The starting design is a 120-residue nanobody, modelled against an acidic, helical surface of a DUF3077 domain-containing protein from Acinetobacter.

Target: MPNQINKTAANHLEDAQVYLESLESVLLRLYTSYDQCDLSDDKAKAMLSVCEVLANGALEDIESASVKTKLYISAYIDLANGIVVTIDELSDFNLAKGHTAAAIHGLFLVAGQLKESLETAVYAVMKGGAA

Starting nanobody: QLQLVESGGGLVQAGGSLRLSCTASGFSRRMGWFRQGPGKEREFVASITVRRGYTYYADSVKGRFTISRDNAKNTLYLQMNSLKSEDTAVYYCAASLSLVRFLLAYYGYWGKGTRVTVSS

Folding the sequences together gives this model.
Amino acid sequence: MPNQINKTAANHLEDAQVYLESLESVLLRLYTSYDQCDLSDDKAKAMLSVCEVLANGALEDIESASVKTKLYISAYIDLANGIVVTIDELSDFNLAKGHTAAAIHGLFLVAGQLKESLETAVYAVMKGGAA
Amino acid sequence: QLQLVESGGGLVQAGGSLRLSCTASGFSRRMGWFRQGPGKEREFVASITVRRGYTYYADSVKGRFTISRDNAKNTLYLQMNSLKSEDTAVYYCAASLSLVRFLLAYYGYWGKGTRVTVSS
Repeated sequence: MPNQINKTAANHLEDAQVYLESLESVLLRLYTSYDQCDLSDDKAKAMLSVCEVLANGALEDIESASVKTKLYISAYIDLANGIVVTIDELSDFNLAKGHTAAAIHGLFLVAGQLKESLETAVYAVMKGGAA
Repeated sequence: QLQLVESGGGLVQAGGSLRLSCTASGFSRRMGWFRQGPGKEREFVASITVRRGYTYYADSVKGRFTISRDNAKNTLYLQMNSLKSEDTAVYYCAASLSLVRFLLAYYGYWGKGTRVTVSS
């Protein structure tokens, strides 16, 4: 085995799952804070900034994995990109609470789904990409 | 419709420096530079997000090239230092509506390119 340390496609996908789990947690807290009317605009924007970092981390890891695998993973990239873009758009607008809460809840659900879907990709990559 | 116009290419000796510019007209989320050397595939060089200025570099140019953007001029720059003969290529400005860093398929808008030649 070479002495150099390189992240494998599986390691990248697993790291993306960690980012998505953290993102889920922050999004859930943000959503419940809206529901409880316990959220200032400044606090909401700060929490969305953390969400952006976490989502972008996941996208970057999925993107890096894509060059190391024989598997078709563009759907995961597209969904991760959609999450990042949606957070970015929410950060730019004066937020109406009802629409923002629904969008945050949707992002929470989609982040969880992507995290779970990557499990299949991790398994496939570790098995050598057999269909 | 996004339009991209590159400038600043030319002939430079190895070890020298050159700065490329790209003027953009329209909306994007990420801009970048790609290059195509003689007989080679187009390859990623560097990208930057339009809103927050987050950068990403190909390993081959990291530490030597700097990507930046001037918001007032709507202009993307690539400062190229410590140039090597392998940096000889046509350099393309590119833009994306996505935040994907380096995958060519996600860049939908391209300039016509500017030639950089590095002589020994």

All structures and binding effects here are model predictions, not experimental findings. Residues are numbered sequentially along each chain, without an antibody numbering scheme.

The binder's arginines form salt bridges to the target's acids: Arg29 to Glu89, Arg51 to Asp88 and Asp92, Arg52 to Glu52, and Arg101 to Glu60 and Glu63. Binder residues Val100 through Leu103 gather around target Glu63, while Leu99 and Tyr106 rest on target Val84 and Ile77, respectively. Each mutant is built from and compared with the reference, the best design so far.

## Arg51→Tyr

Q: What happens when binder Arg51 becomes tyrosine?

A: The mutant underperforms badly in silico. Arginine pairs with target Asp88 and Asp92 and hydrogen-bonds to the Asp88 backbone. With tyrosine, the model finds no reliable placement, perhaps because a neutral ring cannot replace those charge pairs.

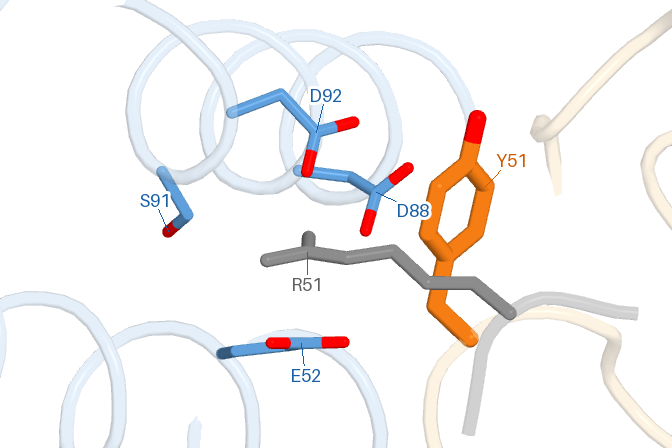
Arg51→Tyr laid onto the earlier pose, with the old side chain gray, the new one orange, and target Glu52, Asp88, Ser91 and Asp92 blue. These views use one predicted model apiece and draw its polar contacts as dashes; the text goes by what most predictions agree on, which may be fewer bonds.

## Ser98→Thr

Q: Does adding a methyl group through Ser98→Thr matter?

A: The calculation favors it, and this mutant becomes the reference. Serine only grazes target Asn81, whereas threonine packs against it. The methyl probably fills a small gap while the side chain stays polar.

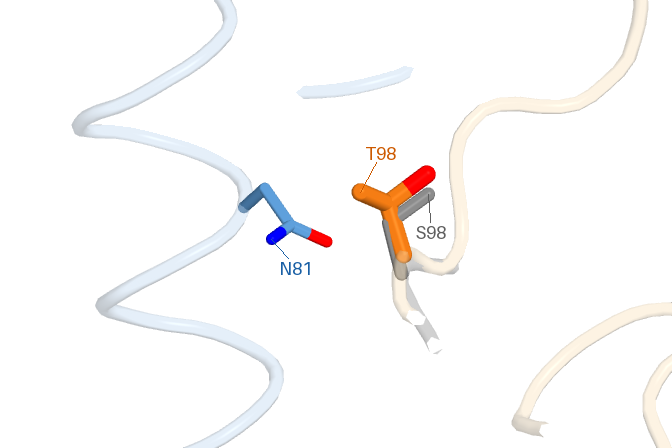
Ser98→Thr beside target Asn81.

## Phe102→Tyr

Q: How does the binder fare with a hydroxyl added by Phe102→Tyr?

A: It is strongly disfavored by the calculation. Both rings lie against target Glu63 and Val67, and the backbone hydrogen bond to Glu63 remains. Binder Arg52 loses a salt bridge it makes to target Asp88 in the reference, but the local contacts do not explain the drop.

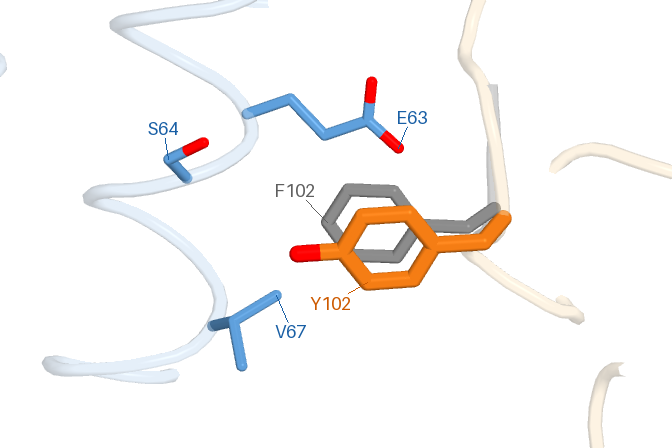
Phe102→Tyr with target Glu63, Ser64 and Val67.

## Thr98→Leu

Q: What does the larger, nonpolar side chain of Thr98→Leu do?

A: By the model, it makes binding much less likely. Threonine's fit against target Asn81 gives way to a complex that cannot be confidently placed. Leucine may be too bulky or too greasy beside that amide.

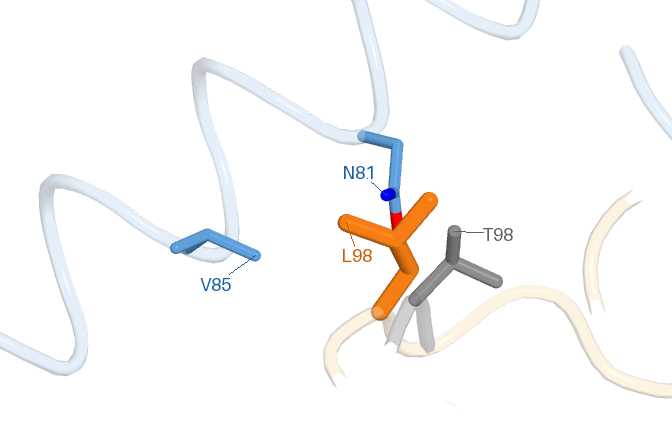
Thr98→Leu near target Asn81 and Val85.

## Thr98→Phe

Q: And an aromatic ring there, Thr98→Phe?

A: This mutant also underperforms heavily in silico. Where threonine nestles against target Asn81, phenylalanine yields no dependable pose, suggesting that the site suits a compact, polar residue.

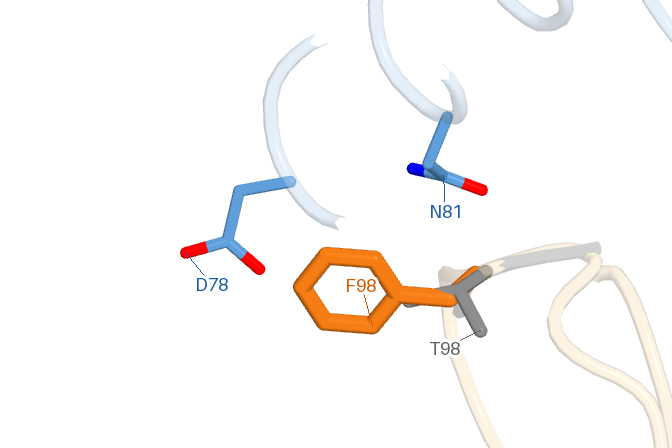
Thr98→Phe near target Asp78 and Asn81.

## Arg51→Thr

Q: Can a small polar residue stand in at binder position 51, as in Arg51→Thr?

A: The calculation strongly disfavors it. The reference arginine holds target Asp88 through a salt bridge and a hydrogen bond to its backbone. Threonine makes no lasting target contact, presumably lacking both reach and charge.

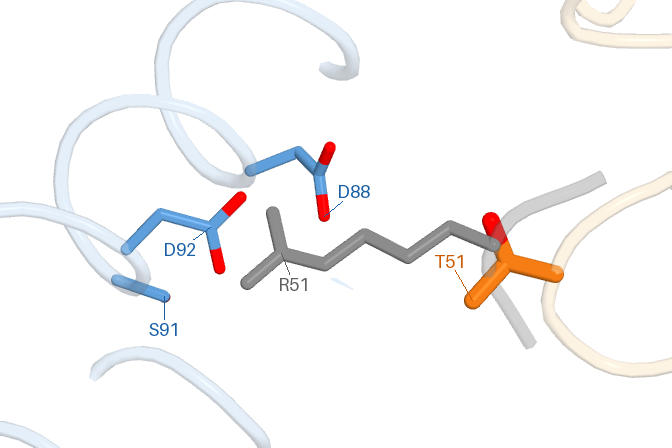
Arg51→Thr with target Asp88, Ser91 and Asp92.

## Arg52→Gly

Q: What follows from removing the neighboring side chain with Arg52→Gly?

A: The mutant is less likely to bind, by the model. Arginine lies against target Glu52 and bridges to both Glu52 and Asp88, while glycine keeps no stable contact. Losing those charge pairs is the likely cost, though added flexibility may contribute.

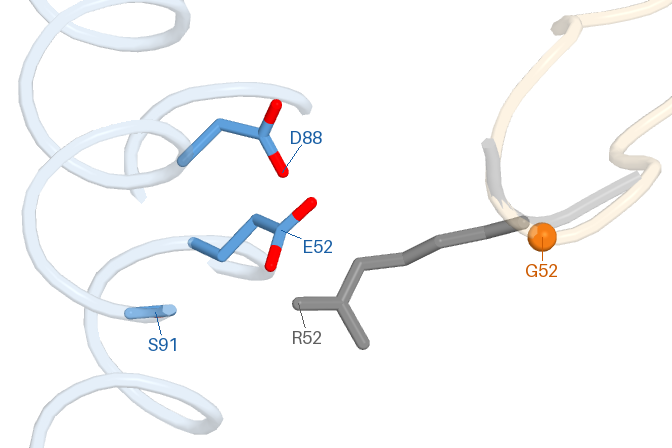
Arg52→Gly with target Glu52, Asp88 and Ser91.

## Arg51→Lys

Q: Are the two positive residues interchangeable in Arg51→Lys?

A: Lysine outperforms arginine in silico and joins Thr98 in the reference. It keeps the salt bridge and hydrogen bond to target Asp88, packs against that residue, and adds a bridge to Asp92 and a hydrogen bond to Ser91. Its compact charged tip may fit better between the acids.

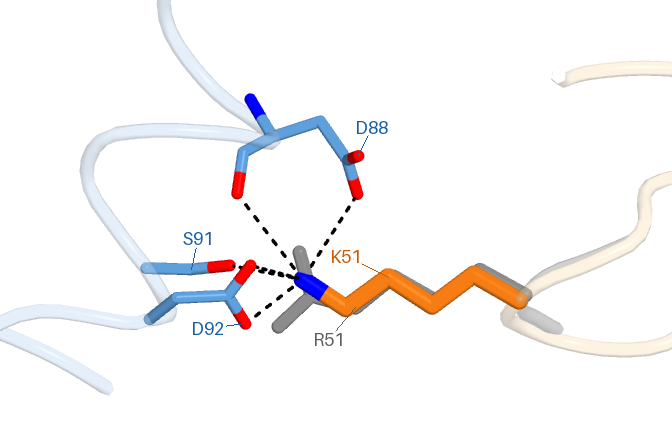
Arg51→Lys with target Asp88, Ser91 and Asp92.

## Val100→Asp

Q: How does the binder's loop respond to Val100→Asp?

A: Binding becomes far less likely, by the model. Valine rests against target Glu63, and with aspartate no convincing pose emerges. Lost nonpolar packing and repulsion between the acids could both contribute.

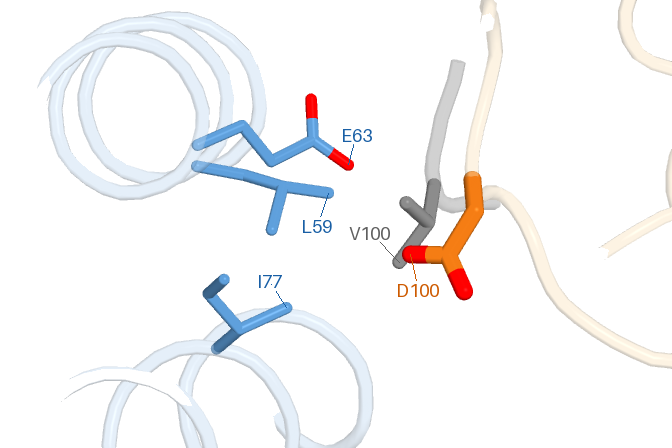
Val100→Asp among target Leu59, Glu63 and Ile77.

## Phe102→Val

Q: What if Phe102→Val trades the ring for a smaller hydrophobic group?

A: The mutant underperforms in silico. Valine preserves the contacts with target Glu63 but misses Val67, and binder Lys51 loses its hydrogen bonds to target Asp88 and Ser91. The ring's reach to Val67 appears useful.

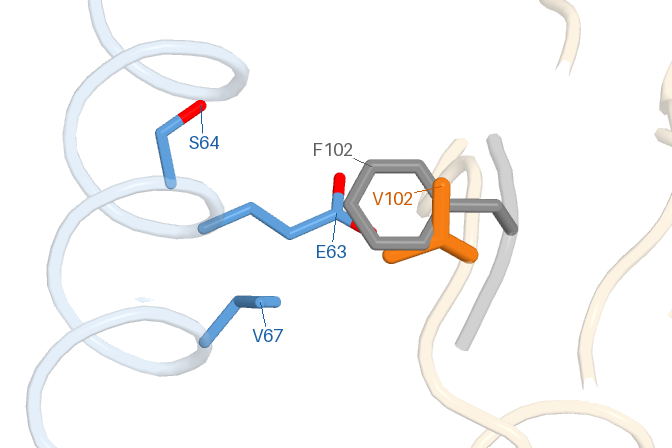
Phe102→Val with target Glu63, Ser64 and Val67.

## Val100→Ala

Q: What is the effect of Val100→Ala, which trims the side chain without adding charge?

A: It is heavily disfavored by the calculation. Valine's packing on target Glu63 is replaced by an uncertain placement of the whole binder. Since alanine is neutral, side-chain bulk itself seems to matter here.

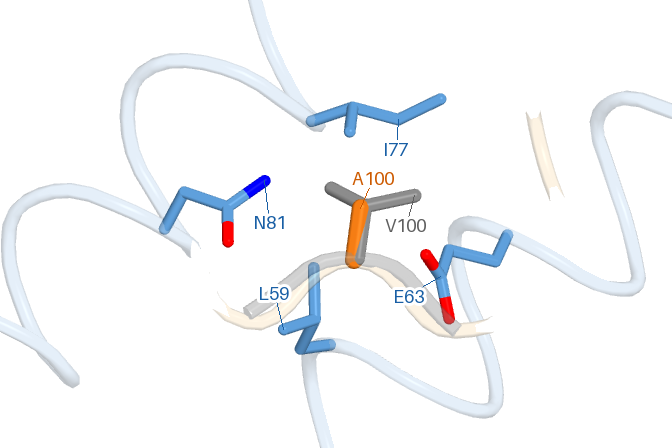
Val100→Ala among target Leu59, Glu63, Ile77 and Asn81.

## Leu99→Phe

Q: How does a broader side chain fare in Leu99→Phe?

A: The calculation favors it, and Phe99 is carried forward. The backbone hydrogen bond to target Asn81 stays, while packing spreads from Val84 to include Val85 and Asp88. This wider coverage apparently outweighs losses elsewhere: binder Lys51's hydrogen bonds to target Asp88 and Ser91, and binder Arg101's salt bridge to target Glu60.

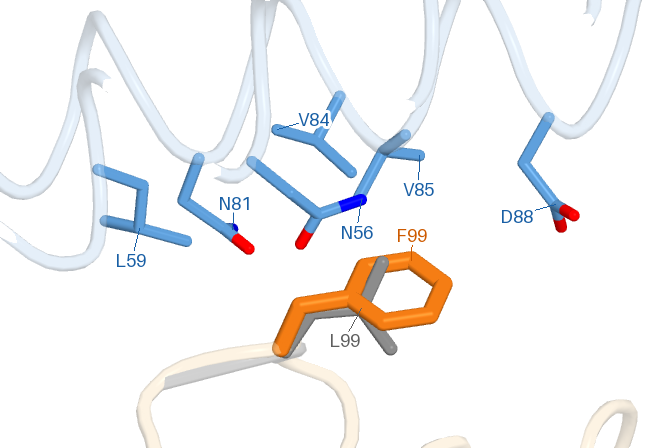
Leu99→Phe with target residues including Asn81, Val84, Val85 and Asp88.

## Lys51→Leu

Q: What happens when Lys51→Leu makes this binder position hydrophobic?

A: The model rates the mutant less likely to bind. Lysine bridges to target Asp88 and Asp92, but leucine merely brushes Asp88, which points to the value of the positive charge.

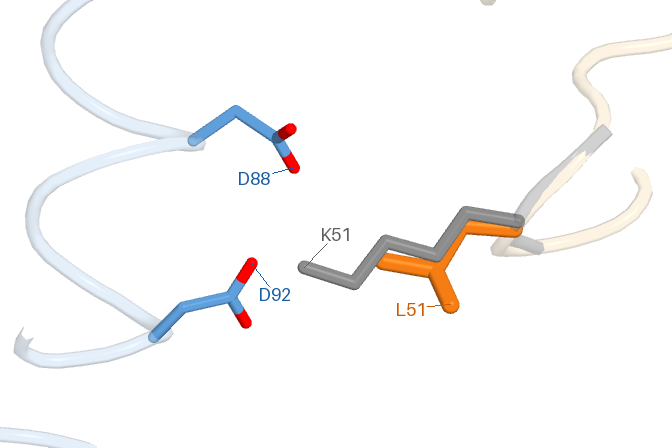
Lys51→Leu beside target Asp88 and Asp92.

## Arg101→Glu

Q: What does reversing a loop charge with Arg101→Glu do?

A: The mutant underperforms in silico. Arginine bridges to target Glu63 and hydrogen-bonds to Ser64 and the Glu60 backbone. Glutamate still packs there but brings negative charge close to both acids, probably repelling them. Binder Phe102 loses its contact with target Val67, and Leu103 its hydrogen bond to Glu63. New contacts from binder Lys51 and Tyr56 apparently do not compensate.

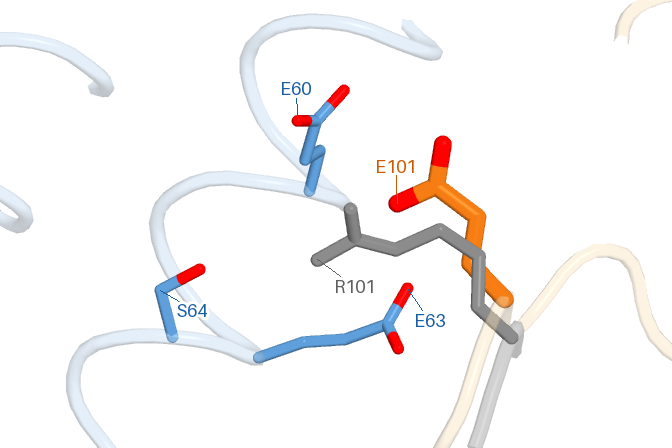
Arg101→Glu with target Glu60, Glu63 and Ser64.

## Leu104→Glu

Q: What about an acid farther along the loop, Leu104→Glu?

A: The mutant performs about the same in silico, so the reference keeps leucine. Neither side chain consistently touches the target, which probably explains why the charge is tolerated.

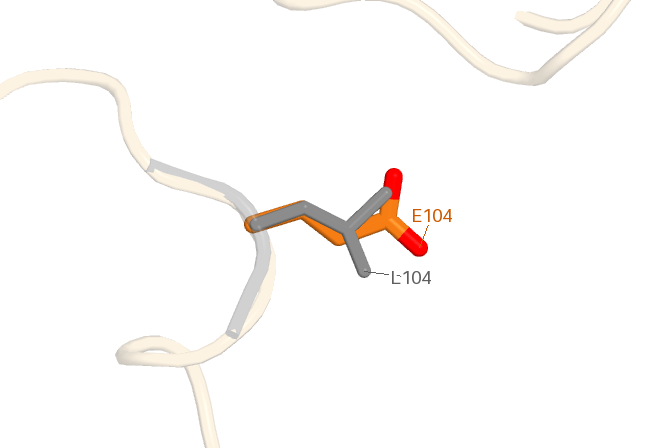
Leu104→Glu, with no target residue close enough to be drawn.

## Val100→Lys

Q: How does an extra positive charge, Val100→Lys, fare against this acidic surface?

A: It is disfavored by the calculation. Lysine gives up valine's contact with target Glu63 to pack on Ile77 and Asn81 and bridge to Asp78. Binder Arg29 and Arg52 gain contacts, but Thr98 leaves target Asn81, and Phe102 and Leu103 lose their backbone hydrogen bonds to target Glu63. The loop's original fit seems worth more than the new salt bridges.

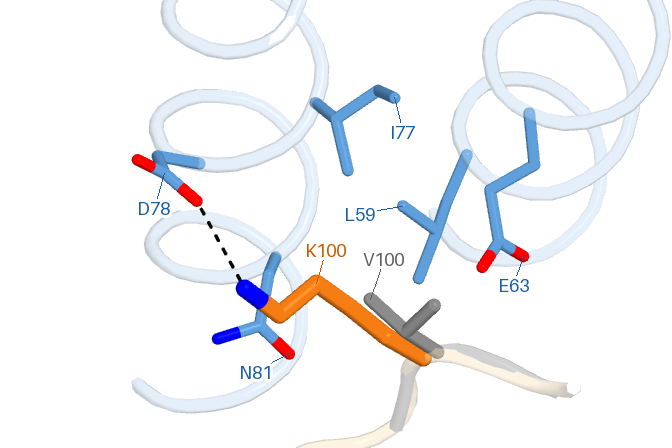
Val100→Lys among target Leu59, Glu63, Ile77, Asp78 and Asn81.

## Lys51→Glu

Q: What results from the charge-reversing substitution Lys51→Glu?

A: Binding is less likely, by the model. The salt bridges to target Asp88 and Asp92 vanish, leaving a negative side chain close to both, where repulsion is expected.

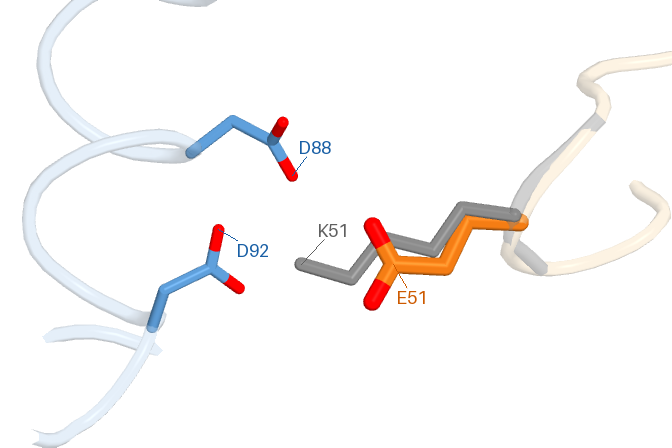
Lys51→Glu beside target Asp88 and Asp92.

## What the target wants

The best design combines Arg51→Lys, Ser98→Thr and Leu99→Phe. It far outperforms the starting nanobody in silico, and its interface is predicted with confidence.

Final nanobody: QLQLVESGGGLVQAGGSLRLSCTASGFSRRMGWFRQGPGKEREFVASITVKRGYTYYADSVKGRFTISRDNAKNTLYLQMNSLKSEDTAVYYCAASLTFVRFLLAYYGYWGKGTRVTVSS

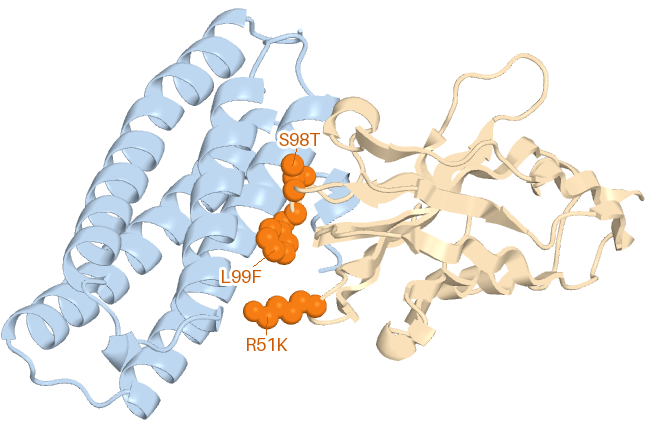
The final complex, with the target pale blue, the binder pale orange and the substituted side chains as orange spheres.

The predictions favor positive binder residues facing the target's acids: lysine at 51 for Asp88 and Asp92, arginine at 52 for Glu52, and arginine at 101 for Glu63. They also favor a closely fitted loop, with compact threonine at 98 against target Asn81, phenylalanine at 99 across Val84, Val85 and Asp88, valine at 100 on Glu63, and phenylalanine at 102 reaching Val67. The backbone of binder residues 101 to 103 hydrogen-bonds to target Glu63. Binder Arg29 and Tyr106 also make contacts, though no mutant tests them.

The calculations argue against neutral or acidic replacements at 51, glycine at 52, an acid at 101, bulky hydrophobic residues at 98, a smaller or charged residue at 100, and tyrosine or valine at 102. Even on this acidic target, positive charge appears to be favored only where it leaves the loop's fit intact.